# A nanobody against a bacterial Ubiquitin Mut7-C domain-containing protein

How do you cover an oily patch on a protein when charged side chains and exposed backbone lie right beside it? Burying hydrocarbon is favorable, but polar groups that lose their water need new partners. That is the problem posed by our target, a bacterial Ubiquitin Mut7-C domain-containing protein, or possibly one domain of it.

Target sequence: MKKINIELRLFITLKQYLPEGSSEGRAVMSFDYGSTIGDIISILNIPVDQQKLILINGVSQGISDEINTRVLNDGDIVSMFPPVGGG

Starting nanobody: QVQLQESGGGLVQPGGSLRLSCAASGRNFSTYAKSWFRQAPGKEREFVAVALPGNGETFYADSVQGRFTVSRDDAKNTVYLQMNSLKPEDTAVYYCAIVSVDPDEDPAEYWGQGTQVTVSS

Here is the predicted structure of the unmutated complex.
């Protein structure tokens, strides 16, 4: 099975969902080829009922749940800024 | 050293307006995301608005959409929050948060000390 590596950066309250041993709000994670943004959210148990501002390689992807189907590429830097509070 | 100082808070009647400012010093933040959070007594701190660097894209909490406008003046190292049609539920301490989103830099977050906004009749 072909693997890819990404760097995940979680900000503010989302930092609590980073894997154990993560530092400075970031972690490198391995996924199978074809994995998506939604797979990150599922594996880390990030609440799915909150919209999140997501950036890929510094480029905003917006807050739509449709970004969850975006396929990851090897070397991607995925940043998540916490959702609208309470909503 | 980095300092963020909020100002512009105060007491205002329902339906009124306030403009908050967050002046940053100690480094240039023109490539950072600049945002506002708020915390009401007994509640968790919640997101209000963010202005991204570059193209100036903005995002808002649903509860403030259409009433609040976030803006930035990178020449003054400052982010603003224009608050219109204020409601009692907007009462909170408002904080600015300046966050590194550049993939070529380490992640970083800087916070101000907060400014009180009270909306009461």
């Amino acid at each position: 099975m072909k693997k890819i590596n990404i760097e995940l950066r979680l900000f503010i309250t989302l930092k609590q969902y980073l894997p154990e041993g993560s530092s400075e709000g970031r972690a490198v994670m391995s996924f199978d080829y074809g994995s998506t943004i939604g797979d990150i959210i599922s594996i880390l148990n990030i609440p799915v009922d909150q919209q999140k501002l997501i950036l890929i390689n510094g480029v905003s992807q917006g807050i739509s749940d449709e970004i969850n189907t975006r396929v990851l590429n090897d070397g991607d830097i995925v940043s998540m800024f916490p959702p609208v509070g309470g909503g | 050293q980095v300092q963020l100082q909020e100002s512009g808070g105060g007491l205002v009647q329902p339906g009124g307006s306030l403009r908050l400012s967050c002046a940053a010093s100690g480094r240039n933040f023109s490539t950072y995301a600049k945002s506002w959070f708020r915390q009401a007594p007994g509640k968790e701190r919640e997101f209000v608005a963010v202005a991204l660097p570059g193209n100036g894209e903005t995002f808002y909490a649903d509860s403030v959409q259409g009433r609040f406008t976030v803006s930035r003046d990178d020449a003054k190292n400052t982010v603003y929050l224009q608050m219109n049609s204020l409601k009692p539920e907007d009462t909170a301490v408002y904080y600015c948060a300046i966050v590194s989103v550049d993939p070529d830099e380490d992640p970083a977050e800087y916070w101000g000390q907060g400014t009180q906004v009270t909306v009461s009749s």

None of these binders has been made or assayed; all structures and binding effects are computed. Numbering runs sequentially along each chain, without an antibody numbering scheme.

At the outset, the binder's Ser35, Phe37, Phe47, Val50 and Val99 gather around target Phe81. Its CDR2 lies against target Leu53, while CDR3 reaches across to target Arg9, Phe11, Lys15 and Arg26. Each step modifies the best design so far, which we call the incumbent, and is compared with it.

## CDR3 and its CDR2 neighbor

We begin with Pro103→Asp + Pro107→Ile, and the predicted effect is strongly negative. In the incumbent, Pro103 rests against target Asn57, Gly58 and Ile77 and makes a backbone hydrogen bond to target Arg9. Binder Pro107 lies against target Arg9, Phe11 and Arg26. The variant cannot be placed reliably on the target. Removing both prolines may loosen the loop, but we cannot divide the blame.

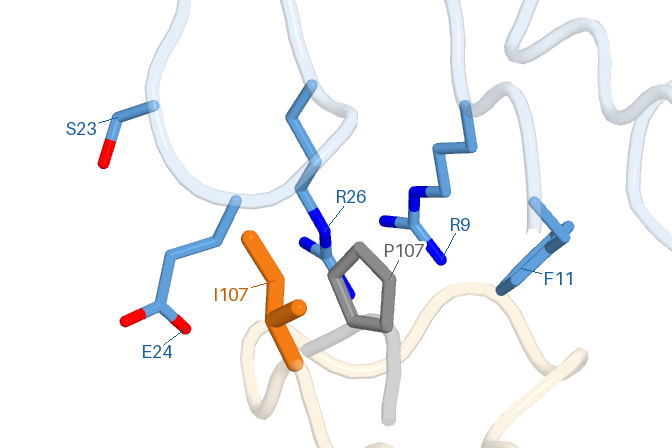
Pro107→Ile near target Arg9, Phe11 and Arg26, with the old side chain in gray, the new one in orange and target residues in blue. Throughout, dashed lines are the polar contacts of just the one model drawn; the text goes by what most predictions agree on, which may be fewer bonds.

Next comes Asp104→Arg, which leaves predicted binding essentially unchanged. Neither side chain at this CDR3 position keeps a steady contact with the target, which probably explains why even a charge reversal passes unnoticed. We keep the incumbent.

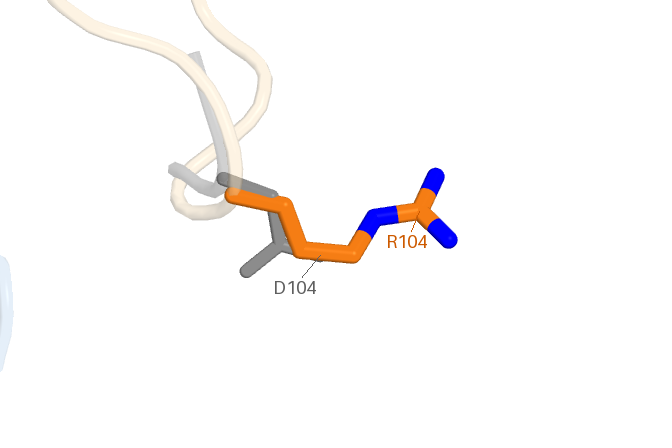
Asp104→Arg, with no target residue close enough to be drawn.

With Ser100→Thr + Asp102→Ser, the predicted effect is again neutral. Binder residue 100 only grazes target Phe11, before and after. Residue 102 keeps its hydrogen bond to target Arg9, since that bond uses the binder's backbone. Binder Val50 loses touch with target Phe81, and Pro103 with target Ile77, at no evident net cost. Neither substitution is retained.

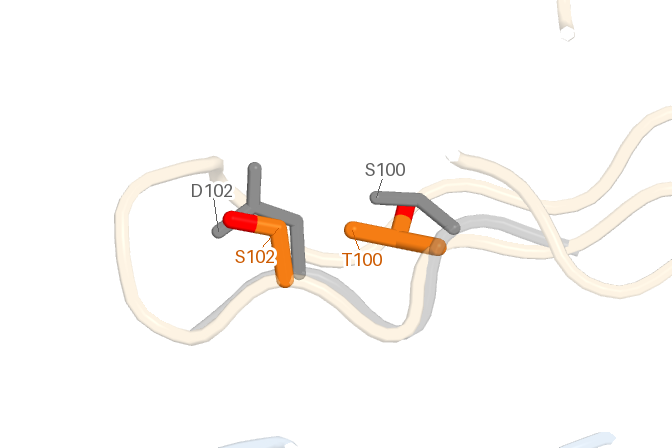
Ser100→Thr + Asp102→Ser, with no target residue near enough to show.

Phe59→Tyr + Pro107→Trp is predicted to improve binding. In CDR2, Tyr59 keeps target Leu53 and Ile63 but gives up Gly62. In CDR3, Trp107 keeps the proline's partners, extends to target Lys15, Glu24 and Gly25, and hydrogen-bonds to the backbone of target Leu10. An indole suits such a place, offering a broad face to long side chains and an NH to a carbonyl.

Binder Asp106 loses its salt bridge to target Arg26, and Pro103 leaves target Ile77. The new contacts point toward the tryptophan as the source of the gain, though this step cannot separate the substitutions. Both enter the new incumbent.

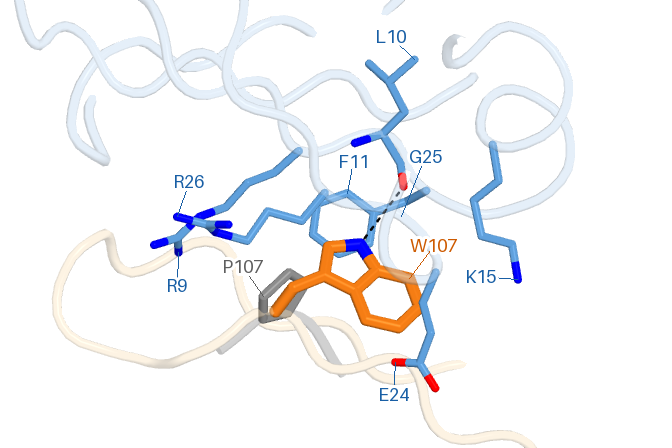
Pro107→Trp among target Arg9, Leu10, Phe11, Lys15, Glu24, Gly25 and Arg26.

## The rim around target Phe11 and Lys15

Now take Glu109→Leu, which is expected to give a much weaker binder. This CDR3 glutamate packs against target Ile12, hydrogen-bonds to its backbone and forms a salt bridge with target Lys15. Leucine can make neither polar interaction and instead touches target Phe11. Despite some new contacts elsewhere, binder Ser35, Phe37 and Phe47 all leave target Phe81, suggesting that the glutamate helps position the whole nanobody.

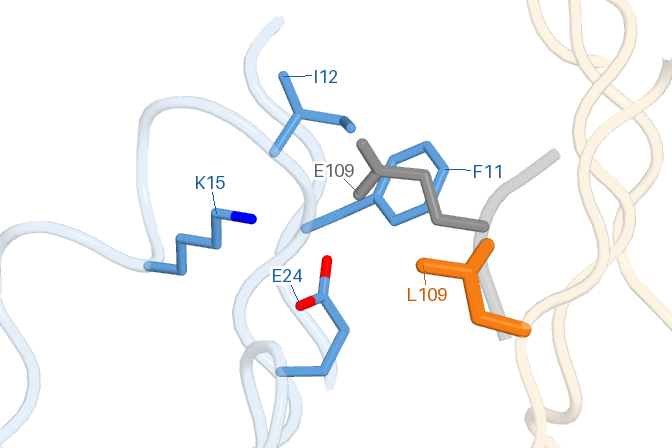
Glu109→Leu beside target Phe11, Ile12, Lys15 and Glu24.

Asp102→Tyr + Trp107→Lys is predicted to impair binding severely. Binder Tyr102 keeps the backbone bond to target Arg9 and adds packing against target Asn57 and Gly58. Lys107, however, merely brushes target Glu24 and Arg26, losing the indole's broad coverage and its bond to target Leu10. A flexible cation is plausibly a poor match for this arginine-rich surface, though the tyrosine may also contribute. Binder Ser35, Phe37 and Phe47 again leave target Phe81, and the incumbent stays.

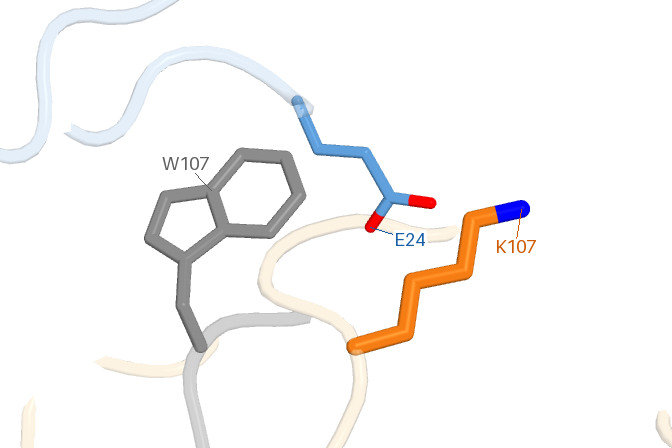
Trp107→Lys near target Glu24, with the old binder laid onto the new pose.

For Glu109→Tyr, the predicted effect is large and negative. The binder's tyrosine still packs against target Ile12 and finds a hydrogen bond to target Glu24. But the bond to Ile12's backbone and the salt bridge to target Lys15 are gone, and the same binder residues lose target Phe81. A hydrogen bond to a different partner apparently cannot replace what the carboxylate does.

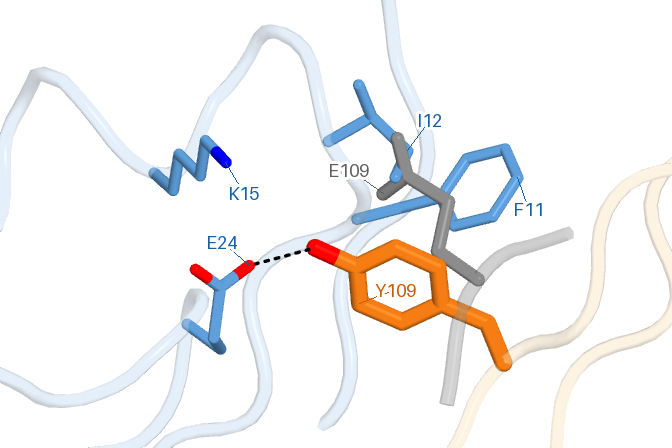
Glu109→Tyr with target Phe11, Ile12, Lys15 and Glu24.

## Along CDR3 and across to CDR2

Ser100→Lys + Pro103→Thr yields a variant predicted to bind far worse. In the incumbent, Ser100 scarcely reaches target Phe11, while Pro103 sits against target Asn57 and Gly58 and bonds through its backbone to target Arg9. No trustworthy pose emerges for the variant. A charge near a hydrophobic surface or a more flexible loop could be responsible, and we discard both substitutions.

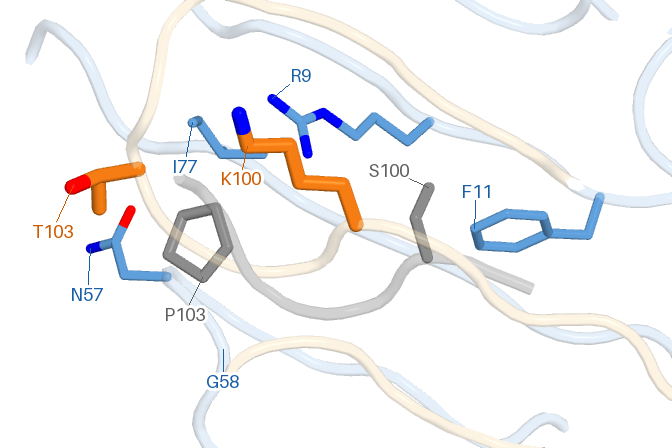
Ser100→Lys + Pro103→Thr near target Arg9, Phe11, Asn57, Gly58 and Ile77.

Leu52→Gln + Glu109→Gly is predicted to impair binding sharply. The first puts a polar amide where CDR2 meets target Leu53. The second removes the side chain that engages target Ile12 and Lys15. The resulting pose is too uncertain to read, and because other replacements of binder Glu109 are damaging alone, we learn little about the glutamine.

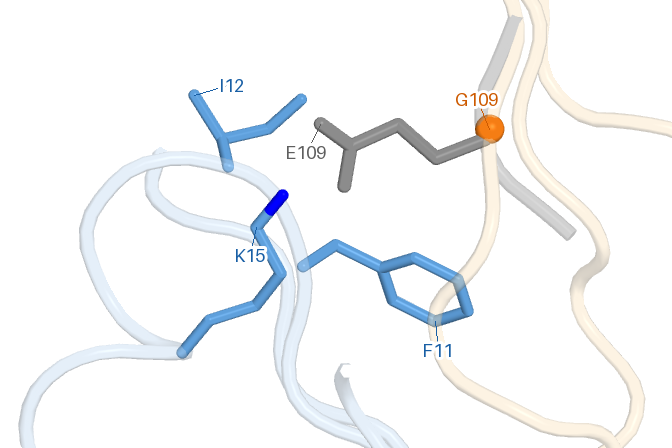
Glu109→Gly near target Phe11, Ile12 and Lys15, with the variant laid onto the earlier design's pose.

Asp102→Ser + Trp107→Pro is expected to make a weaker binder. Binder Ser102 preserves the backbone bond to target Arg9. The restored proline touches target Arg9, Phe11 and Arg26 but lacks the indole's wider reach and its bond to target Leu10. Binder Asp106 regains its salt bridge, while binder Asp62 loses its contact with target Gly86. Since Ser102 appeared earlier in a neutral pair, the missing tryptophan is the likelier cause. The incumbent stands.

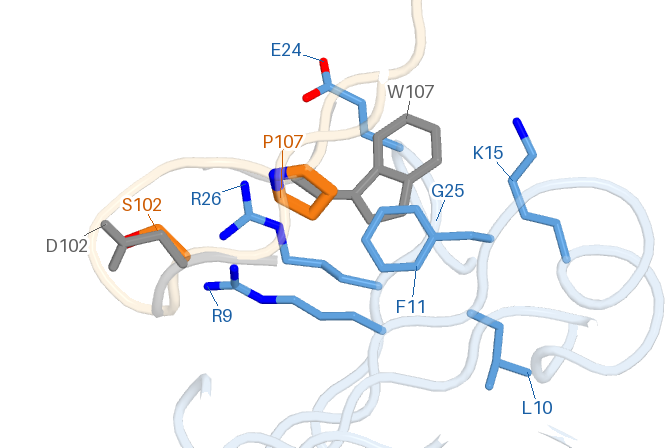
Asp102→Ser + Trp107→Pro, with target Arg9, Leu10, Phe11, Lys15, Glu24, Gly25 and Arg26.

The predicted effect of Val101→Asp is strongly negative. This CDR3 residue lies against target Leu55 in both designs, but a carboxylate now replaces hydrocarbon. The likely cost is stripping water from a charge without supplying a partner. Binder Pro103 also loses its bond to target Arg9, and binder Asp62 leaves target Gly86. A contact can persist and still be chemically unsuitable.

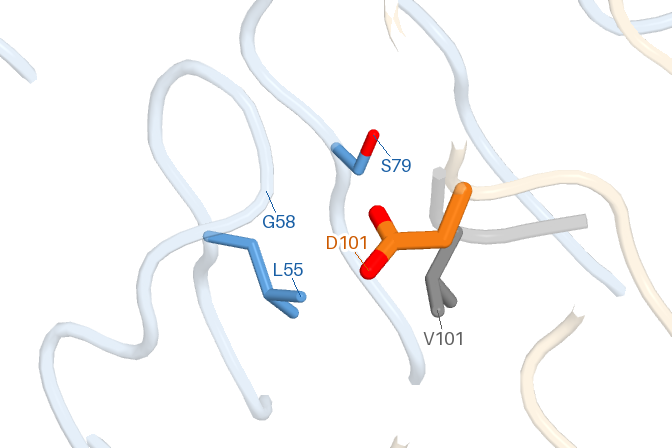
Val101→Asp beside target Leu55, Gly58 and Ser79.

With Tyr59→Ile + Asp102→Ile, the design is predicted to bind much worse. Binder Ile59 reaches target Leu53 but no longer Ile63, while binder Ile102 retains the backbone bond to target Arg9. Binder Val101 gains contact with target Gly58 as Ser35, Phe37 and Phe47 lose target Phe81, suggesting a shifted pose. The lost aromatic ring may matter, but neither substitution is tested alone.

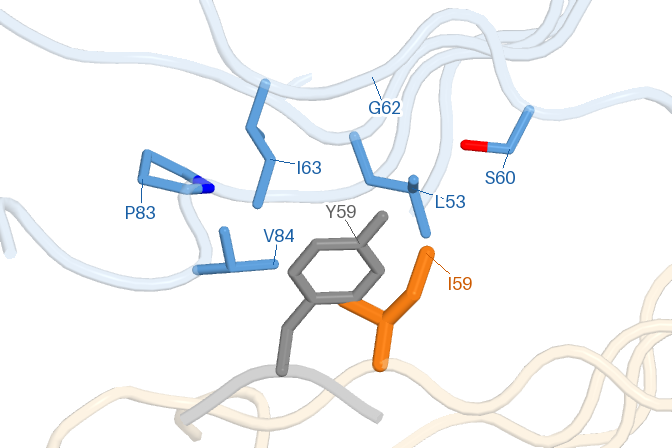
Tyr59→Ile near target Leu53, Ser60, Gly62 and Ile63.

Pro103→Ile + Glu109→Trp is also expected to give a far weaker binder. It removes the proline beside target Asn57 and Gly58 along with the carboxylate serving target Ile12 and Lys15, and leaves no dependable pose. Every replacement of binder Pro103 so far shares that result, but each comes with another substitution, so the proline's importance remains an inference.

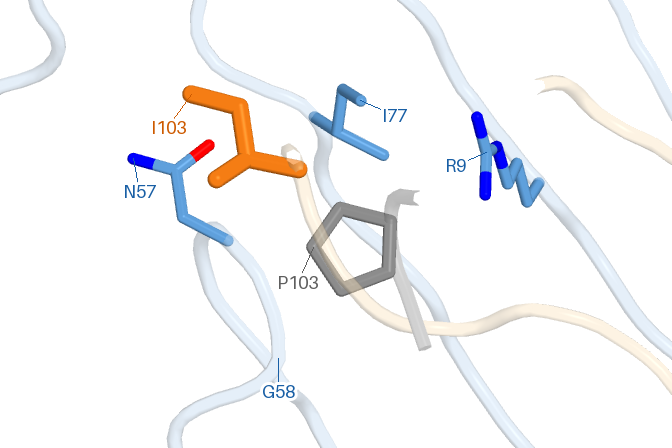
Pro103→Ile near target Arg9, Asn57, Gly58 and Ile77.

## The target's Arg9–Lys15 stretch

Glu109→Thr is predicted to impair binding greatly. Threonine is polar, but short and uncharged. It touches target Phe11 and makes neither of the glutamate's polar interactions with target Ile12 and Lys15. Once more, binder Ser35, Phe37 and Phe47 lose target Phe81. Taken with leucine and tyrosine, this suggests that the position needs both reach and negative charge.

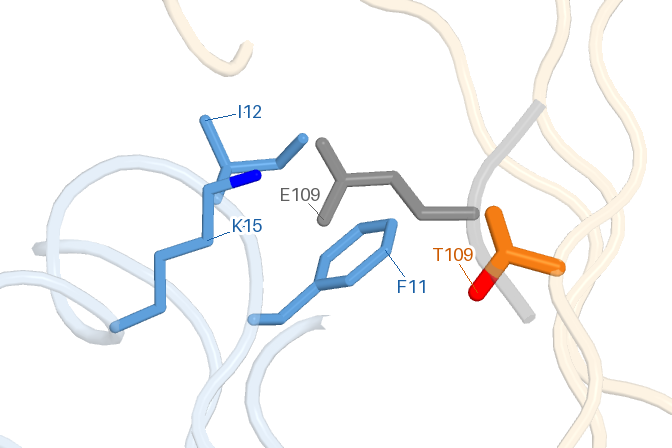
Glu109→Thr beside target Phe11, Ile12 and Lys15.

Trp107→Ile gives a design predicted to bind far worse. The binder's isoleucine still touches target Arg9, Phe11, Gly25 and Arg26, but loses target Lys15, Glu24 and the hydrogen bond to Leu10. This single substitution shows the tryptophan's value in the model, and suggests that hydrophobicity alone is insufficient. The contacts do not explain why the loss exceeds that of the proline-containing pair. We keep Trp107.

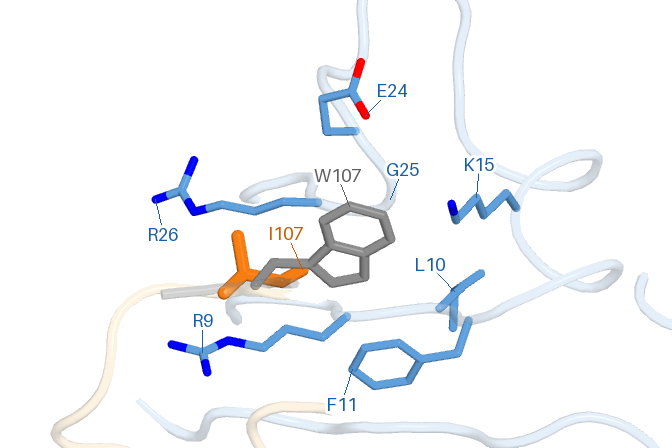
Trp107→Ile among target Arg9, Leu10, Phe11, Lys15, Glu24, Gly25 and Arg26.

## CDR1 and target Phe81

Moving to CDR1, Ala33→Leu has a positive predicted effect. The binder's alanine makes no steady contact, whereas leucine reaches both target Leu53 and Phe81. It probably fills a gap between these hydrophobic side chains, burying more nonpolar surface. Binder Pro103 loses its backbone bond to target Arg9, evidently an affordable loss here. Leu33 joins Tyr59 and Trp107 in the new incumbent.

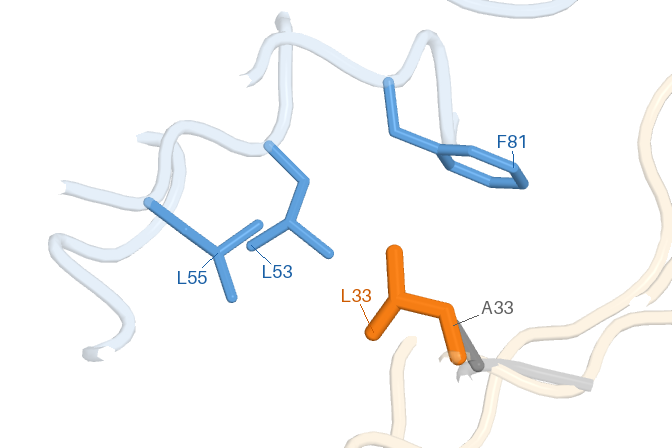
Ala33→Leu beside target Leu53, Leu55 and Phe81.

Nearby, Ser35→Gly is predicted to impair binding. The binder's serine rests against target Phe81, and glycine keeps no steady contact. Removing even this small side chain may leave a cavity or make the backbone more flexible, so the serine stays.

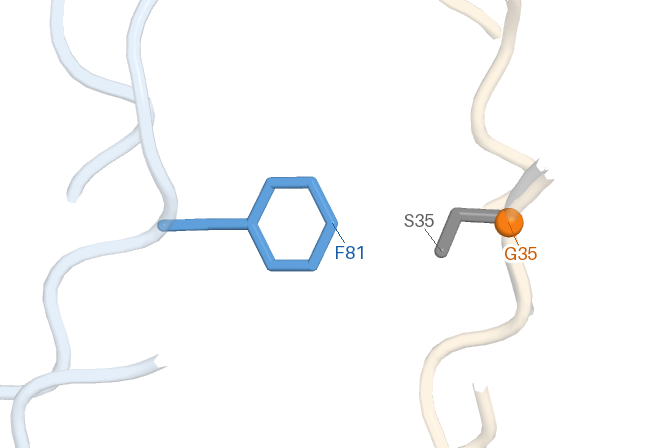
Ser35→Gly next to target Phe81.

Leu33→Phe is expected to produce a weaker binder. The ring keeps target Leu53 and Phe81 and adds Leu55, but binder Ser35 loses target Phe81 and binder Trp107 loses target Arg26. The larger, stiffer side chain may displace its neighbors. With alanine apparently too short and phenylalanine too bulky, we retain leucine.

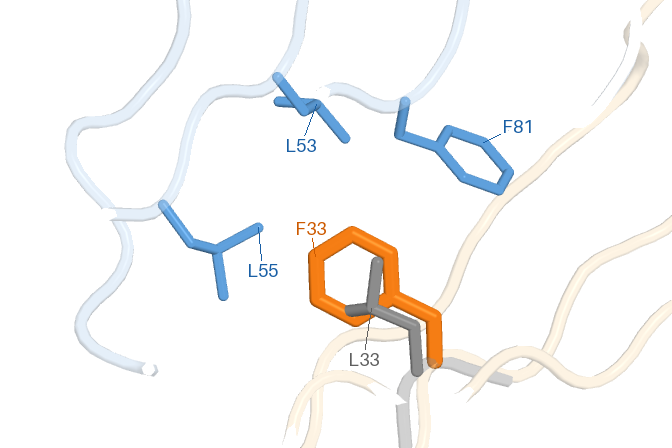
Leu33→Phe against target Leu53, Leu55 and Phe81.

## What this target wants

The best design overall carries Ala33→Leu + Phe59→Tyr + Pro107→Trp. It is predicted to bind far better than the starting nanobody, with a confidently modelled interface.

Final nanobody: QVQLQESGGGLVQPGGSLRLSCAASGRNFSTYLKSWFRQAPGKEREFVAVALPGNGETYYADSVQGRFTVSRDDAKNTVYLQMNSLKPEDTAVYYCAIVSVDPDEDWAEYWGQGTQVTVSS

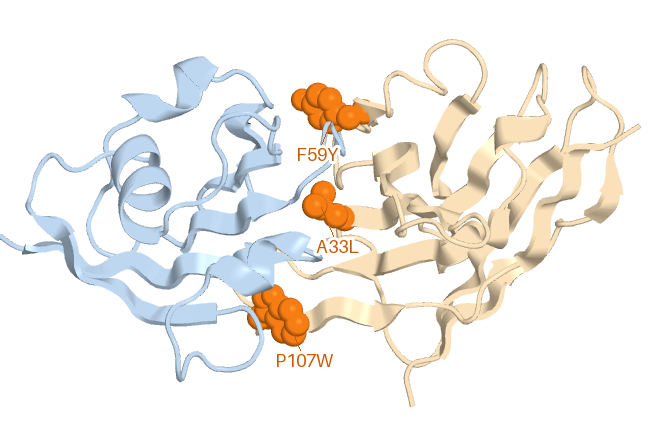
The final complex, with the target in pale blue, the binder in pale orange and side chains that differ from the start as orange spheres.

The predictions favor close, uncharged packing over the target's Phe81, Leu53 and Leu55. On the binder, that means a medium-sized aliphatic residue at 33, serine rather than glycine at 35, and a nonpolar residue at 101. Binder Phe37, Phe47, Val50 and Val99 complete the surround of target Phe81, and Trp111 covers target Ile12, though none of these is varied. An aromatic residue at binder position 59 spans target Leu53 and Ile63, with no demonstrated advantage of tyrosine over phenylalanine.

At the rim, the predictions favor specific polar partners. Binder Trp107 combines a broad surface with a hydrogen bond to the backbone of target Leu10, and binder Glu109 joins the backbone of target Ile12 to the charge of target Lys15. The backbone of binder residues 102 and 105 holds target Arg9. Keeping binder Pro103 looks prudent, while position 104 appears tolerant.

The predictions argue against replacing binder Glu109 with a neutral residue, shrinking Trp107, placing a carboxylate against target Leu55, or overfilling the space beside target Phe81.